Student: What does the starting design look like against its target? It is an 83-residue minibinder for a ChsH2 C-terminal OB-fold domain-containing protein from Betaproteobacteria.

Target: MYVAPYPLWSPEPDAGLLASRAADTGELIFPAFPDASPLAARHAPVALPSIGEVYSFTVIHPTAKSGLAPYALGYVDLPGPVRIFGRLQGKARPAIGERYRAVPDEQFGYVFEAVEGASA

Starting binder: SSSAIALLIEQILSLIAILRAERRKNGMPEEEFTERLEKLKKKGMKKARELGISDEEFEKIFSELLEEPGDYQVEYEAPEALQ

Tutor: The binder's first helix lies across target Phe85 and Phe108, and its strand pairs with the target backbone at Phe57, Val59 and His61. Binder glutamates form salt bridges with target Arg87 and Arg93. Every structure and outcome here is computed, with no binding measurements behind it. Each mutant is compared with the reference, the best design so far.

Student: In the first helix, Gln11 hydrogen-bonds to target Tyr75 and rests on Phe85. What does Q11E do?

Tutor: Predicted affinity increases, making this the reference. Glu11 keeps both contacts and also packs against Tyr75. A carboxylate probably accepts the tyrosine's hydrogen bond better than an amide does.

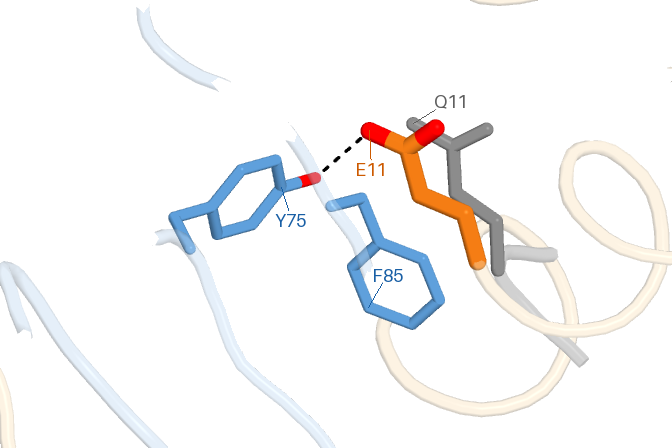
Q11E beside target Tyr75 and Phe85, with the old side chain gray, the new one orange and target residues blue. Dashes in these pictures mark polar contacts in a single prediction; the discussion ignores those that don't recur across predictions.

Student: And E75R/P79L? Strand residue Glu75 meets target Val59, His61 and Arg93, while loop residue Pro79 sits on Tyr55.

Tutor: That mutant is predicted to bind more weakly and is dropped. Neither new residue can be placed reliably. Facing Arg93 with another arginine could cause repulsion, but the swaps cannot be separated.

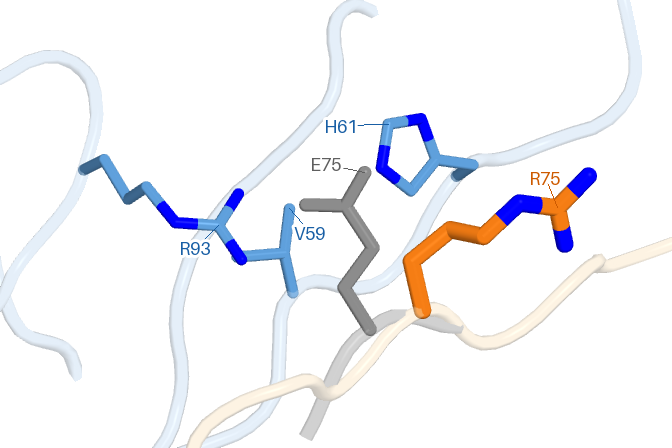
E75R with target Val59, His61 and Arg93.

Student: What about E10D/E50S? Glu10 touches target Arg87 and Phe108, and Glu50, in the second helix, touches Phe33.

Tutor: It is predicted to bind more tightly, so both swaps stay. Asp10 retains the salt bridge and settles against target Leu73 and Phe85, while Ser50 makes a backbone hydrogen bond to Tyr6. The shorter acid may fit better, though either swap could be responsible.

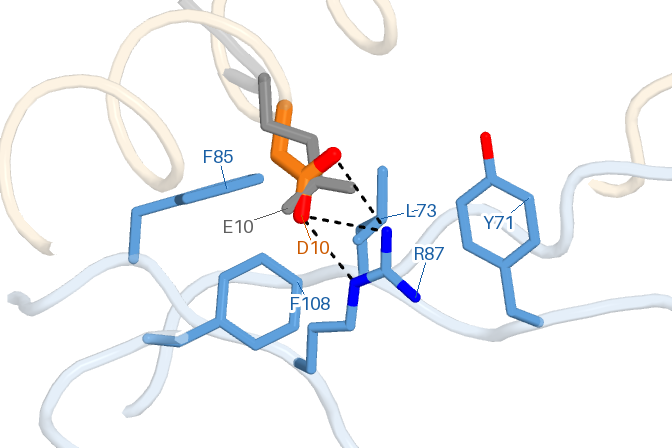
E10D among target Tyr71, Leu73, Phe85, Arg87 and Phe108.

Student: How does A6L/E75D fare? Ala6 rests on target Phe108, and Glu75 still meets Val59, His61 and Arg93.

Tutor: Predicted affinity increases, and this becomes the reference. Leu6 reaches target Gln107 as well as Phe108. Asp75 leaves His61 but packs against Arg93, keeping the salt bridge and backbone pairing. Either extra contact might help.

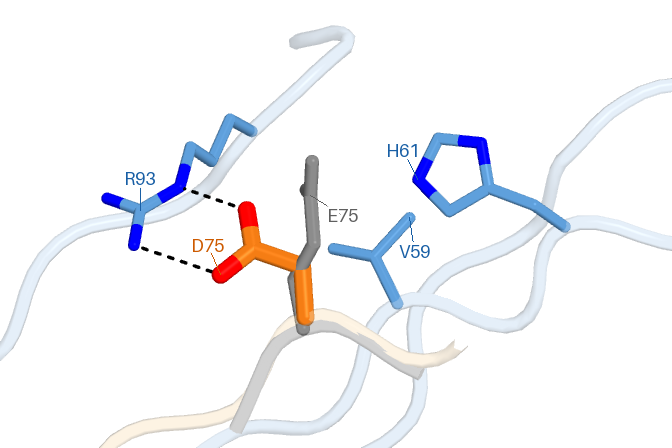
E75D with target Val59, His61 and Arg93.

Student: Take S3P/S50R. Ser3 hydrogen-bonds to the target's Gln107 backbone and touches Phe108, and Ser50 bonds to Tyr6.

Tutor: Predicted affinity barely moves, so the reference stands. Pro3 loses the hydrogen bond and lies against target Phe108 and Gly109, while Arg50 bonds to the Pro31 backbone. Gains and losses may cancel.

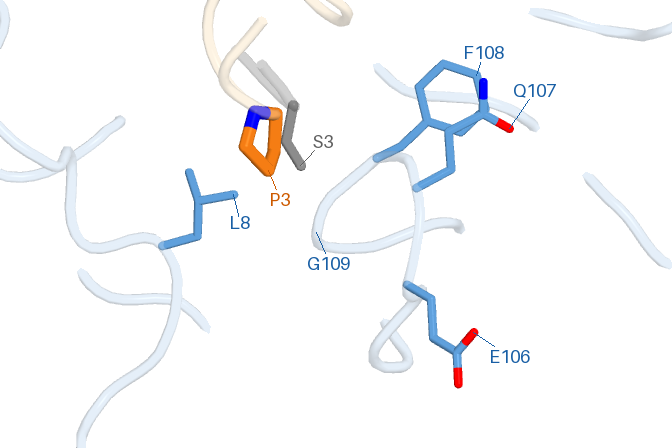
S3P near target Leu8, Glu106, Gln107, Phe108 and Gly109.

Student: What happens with D75Y, where the aspartate pairs with target Val59 and Arg93?

Tutor: Predicted affinity decreases, and Asp75 stays. The tyrosine keeps the backbone pairing and lies against target Phe57 and Arg93, but both its position and binder Glu77 lose their salt bridges to Arg93. Ring packing apparently cannot replace the charge.

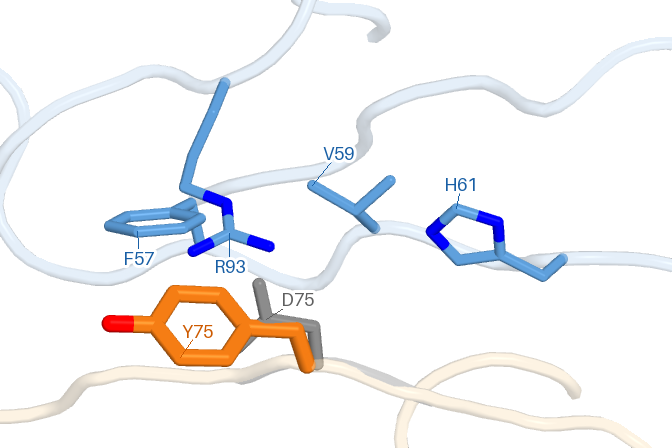
D75Y with target Phe57, Val59, His61 and Arg93.

Student: And S3V/L15E? Ser3 contacts target Gln107 and Phe108, while Leu15 only grazes Tyr75.

Tutor: This one is predicted to bind far more weakly and is discarded. Val3 keeps only Phe108, Glu15 finds no lasting partner, and binder Leu7 and Asp10 each lose an aromatic contact. Proline also gave up Ser3's hydrogen bond without an overall penalty, so I suspect the new charge disturbs the helix, though that is unproven.

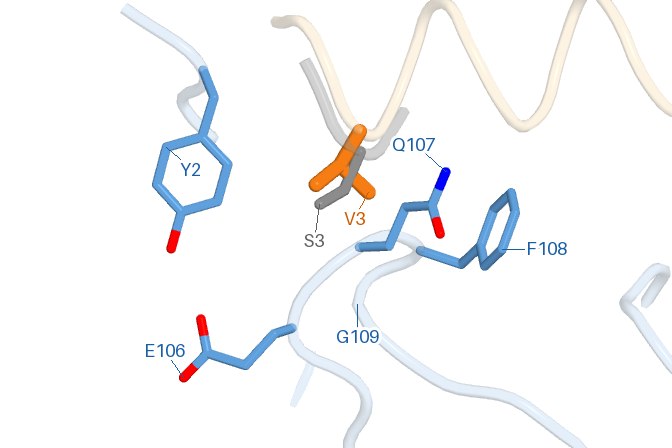
S3V near target Tyr2, Glu106, Gln107, Phe108 and Gly109.

Student: In L7V/Q73D, Leu7 starts on target Phe108 and Tyr110, and strand residue Gln73 pairs with the His61 backbone. What changes?

Tutor: Predicted affinity increases, and both swaps carry forward. Val7 touches target Phe85 in addition to those rings, while Asp73 preserves the pairing. The smaller side chain may seat the helix more snugly, but its effect isn't isolated.

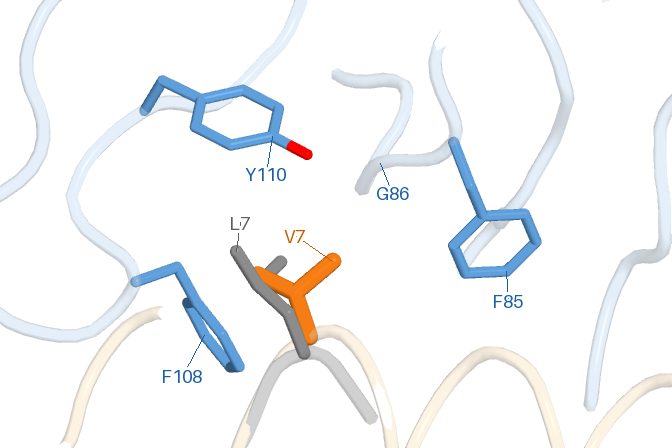
L7V among target Phe85, Gly86, Phe108 and Tyr110.

Student: What of S1G/S50E? Ser1 brushes target Pro5 and Tyr6, and Ser50 now has no stable contact.

Tutor: It is predicted to bind more weakly, so we keep the reference. Neither new residue holds on to the target, and binder Leu51 slips off target Pro31. The contacts explain little beyond that.

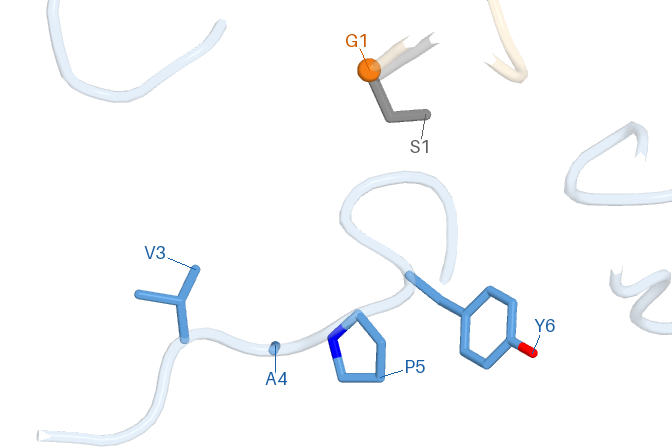
S1G near target Val3, Ala4, Pro5 and Tyr6.

Student: And D10N/S50K? Asp10 contacts target Leu73 and Arg87, while Ser50 remains unengaged.

Tutor: Predicted affinity decreases sharply, and the mutant is set aside. Lys50 reaches target Phe33, but Asn10 loses the salt bridge, and binder Ser3 and Leu6 lose contacts around Gln107. The acid probably anchors this helix, although the lysine may share the blame.

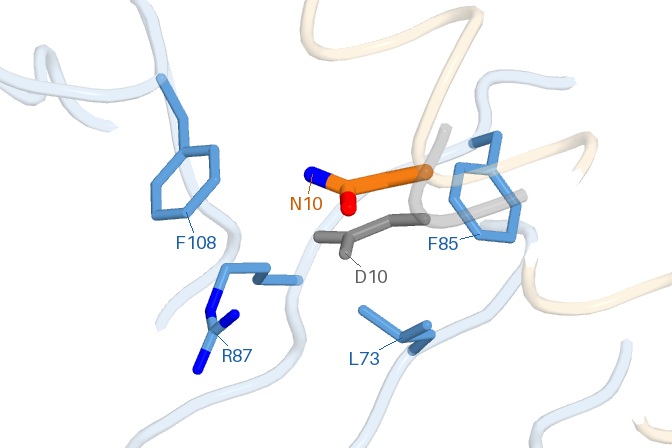
D10N with target Leu73, Phe85, Arg87 and Phe108.

Student: How about A4L/S50R/A78L? Ala4 and Ser50 lack stable contacts, and Ala78 skims target Ser56 and Ile96.

Tutor: The mutant is predicted to bind more tightly and becomes the reference. Leu4 packs against target Tyr6, Leu8 and Pro31. Arg50 hydrogen-bonds with Tyr6 and the Pro31 backbone and lies on Phe33, while Leu78 still only skims the surface. Covering those target loops plausibly helps, though no single swap can take credit.

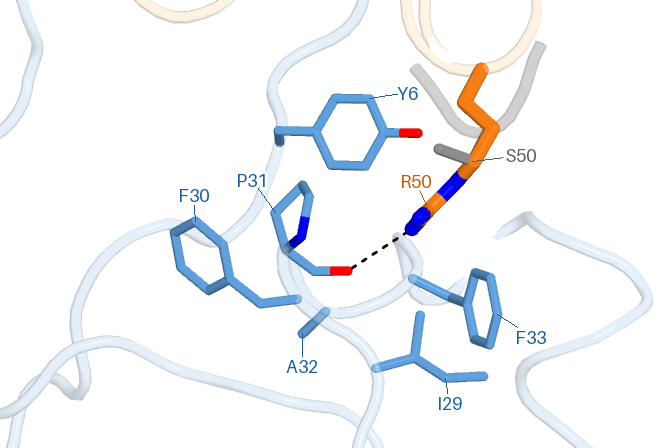
S50R with target Tyr6, Ile29, Phe30, Pro31, Ala32 and Phe33.

Student: Arg36, in the second helix, makes no lasting target contact. What does R36K do?

Tutor: Predicted affinity is essentially unchanged, and Arg36 stays. Lysine doesn't engage the target either and keeps the same charge, so indifference makes sense.

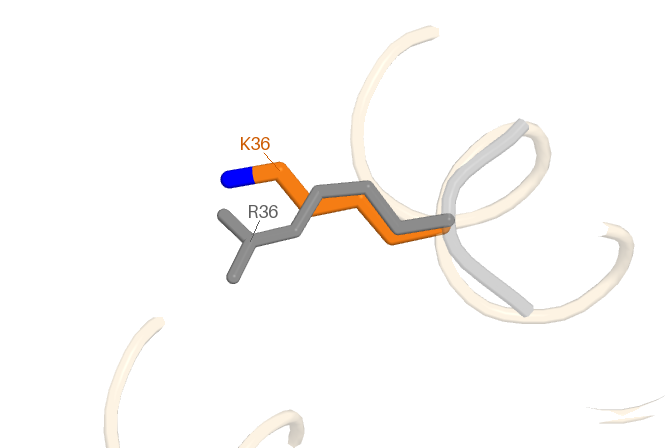
R36K, with no target residue close enough to draw.

Student: And E11K, where Glu11 bonds to target Tyr75 and packs on Phe85?

Tutor: Predicted affinity decreases, so Glu11 remains. Lysine keeps only Phe85, and binder Ser14 and Arg50 each lose a hydrogen bond. Unlike glutamine and glutamate, lysine's charged tip cannot accept a hydrogen bond from Tyr75, which likely matters.

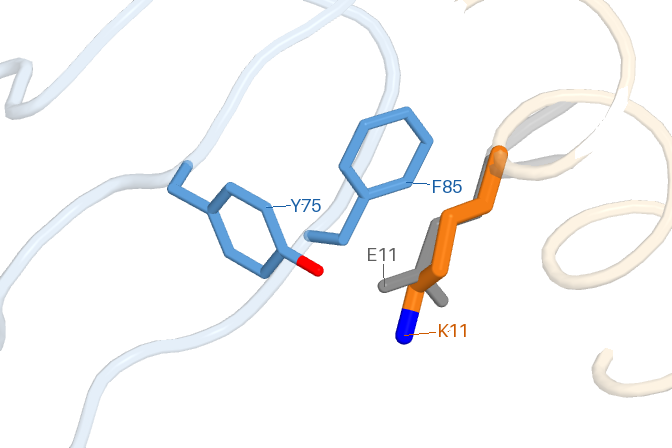
E11K beside target Tyr75 and Phe85.

Student: What about D73Y/P79V? Asp73 now just grazes target Val59 and His61, and Pro79 rests on Tyr55.

Tutor: It is predicted to bind about as tightly, and isn't adopted. Tyr73 pairs with and packs against target His61, and Val79 adds Ile96. Binder Ser14 and Leu82 lose contacts, perhaps offsetting those gains.

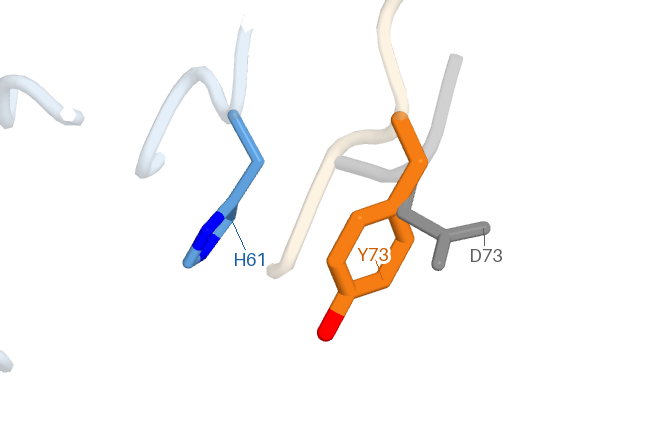
D73Y beside target His61.

Student: And E11K/V74I? Glu11 contacts target Tyr75 and Phe85, and strand residue Val74 sits on Thr58.

Tutor: That is predicted to bind more weakly, leaving the reference in place. Ile74 reaches target Ile60 too, but Lys11 again loses Tyr75. The extra packing seems insufficient to make up for the lysine.

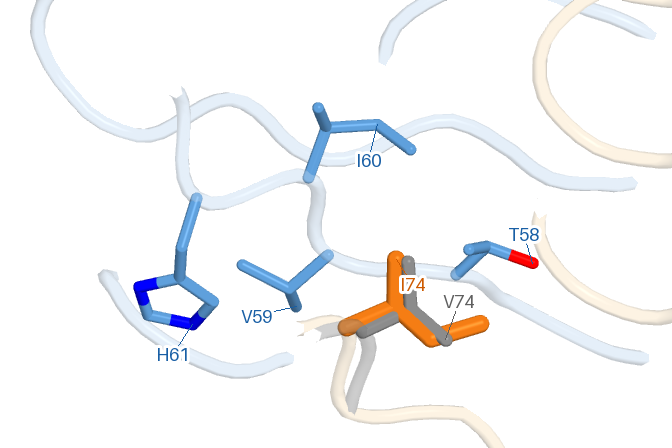
V74I with target Thr58, Val59, Ile60 and His61.

Student: Ser14 hydrogen-bonds to target Thr58 and touches Phe85. How does S14A compare?

Tutor: Predicted affinity holds level, and Ser14 stays. Alanine nestles against target Thr58, Leu73 and Phe85, suggesting that a small nonpolar contact can stand in for the hydrogen bond.

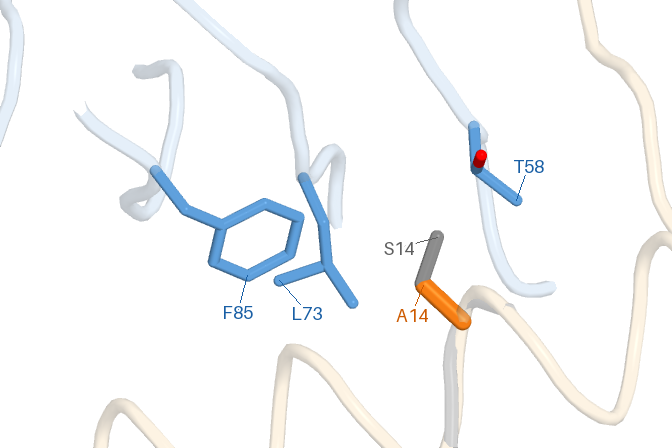
S14A among target Thr58, Leu73 and Phe85.

Student: What about L6A/D73S? Leu6 touches target Gln107 and Phe108, and Asp73 lightly meets Val59 and His61.

Tutor: There is little change in predicted affinity, so neither is kept. Ala6 retains only target Phe108, and Ser73 pairs with the His61 backbone. Both positions seem tolerant, unless the effects cancel.

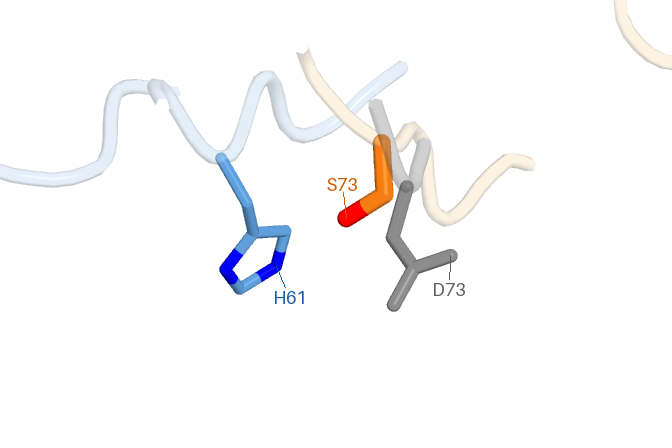
D73S beside target His61.

Student: And L51F/L82V? Leu51 lies on target Tyr6, and Leu82, in the tail, on Tyr55.

Tutor: Predicted affinity stays about the same, as does the reference. Phe51 adds target Pro31 while Val82 lets go of Tyr55, possibly an even trade.

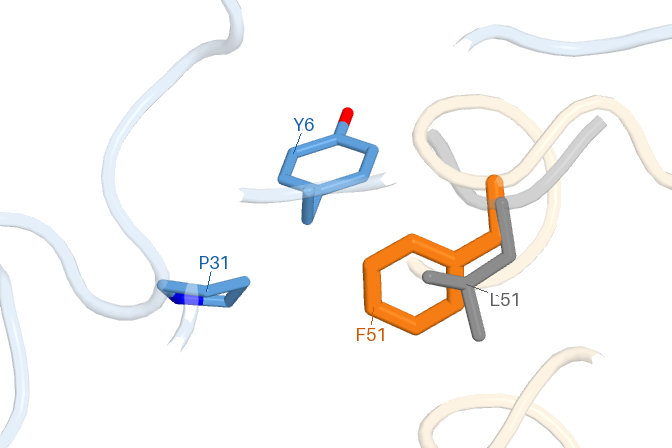
L51F with target Tyr6 and Pro31.

Student: What does D73Y/A81E do? Asp73 grazes target Val59 and His61, and tail residue Ala81 has no stable partner.

Tutor: It is predicted to bind more tightly and takes over as the reference. Tyr73 pairs and packs with target His61, while Glu81 hydrogen-bonds to Tyr55 and lies against it. D73Y brought no net gain alongside P79V, so Glu81 may be the difference, but it never appears alone.

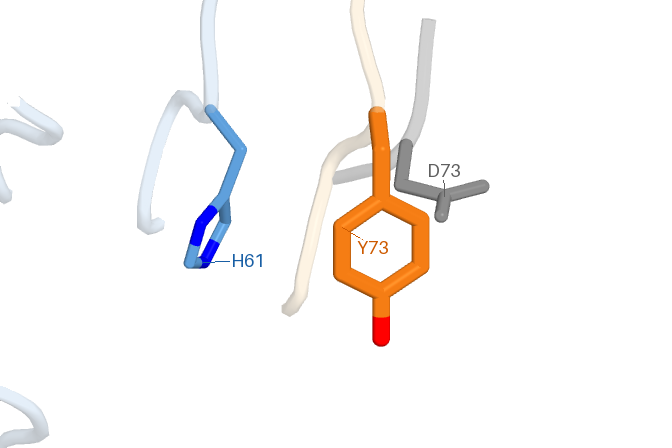
The D73Y swap next to target His61.

Student: Which design is best overall?

Tutor: That last mutant, which is predicted to bind far more tightly than the start. Its modelled interface is confident, and it carries A4L/A6L/L7V/E10D/Q11E/E50R/Q73Y/E75D/A78L/A81E.

Final binder: SSSLILVLIDEILSLIAILRAERRKNGMPEEEFTERLEKLKKKGMKKARRLGISDEEFEKIFSELLEEPGDYYVDYELPEELQ

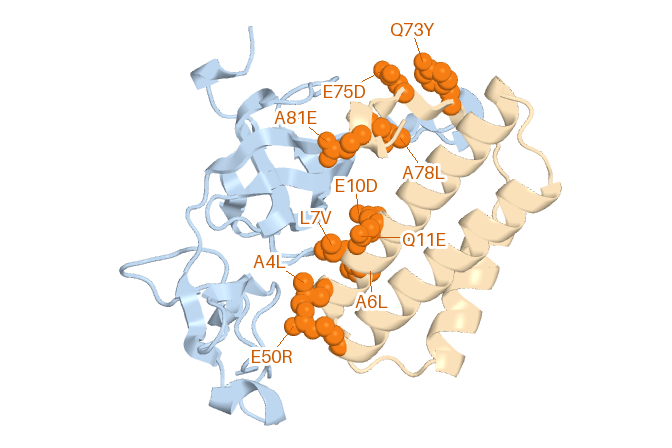
The final complex, with the target pale blue, the binder pale orange and side chains that differ from the start as orange spheres.

Student: So what does this target want from a binder?

Tutor: The predictions favor a helix and a paired strand, each held by acids: binder Asp10 at target Arg87, Glu11 at Tyr75, and Asp75 at Arg93. Binder positions 73, 75 and 77 should maintain backbone pairing with target His61, Val59 and Phe57.

Around that core, they favor nonpolar side chains: binder Val7 among target Phe85, Phe108 and Tyr110, and Leu4 against Leu8 and Pro31. Binder Arg50 at the target's Pro31 loop and Glu81 at Tyr55 also feature, though like Val7 and Leu4 they arrived with other swaps. Serine or alanine suits binder position 14.

The clearest things to avoid in the binder are lysine at 11 and losing the acid at 75. Neutralizing 10 or putting an acid at 15 also looks risky, though the evidence comes only from paired swaps.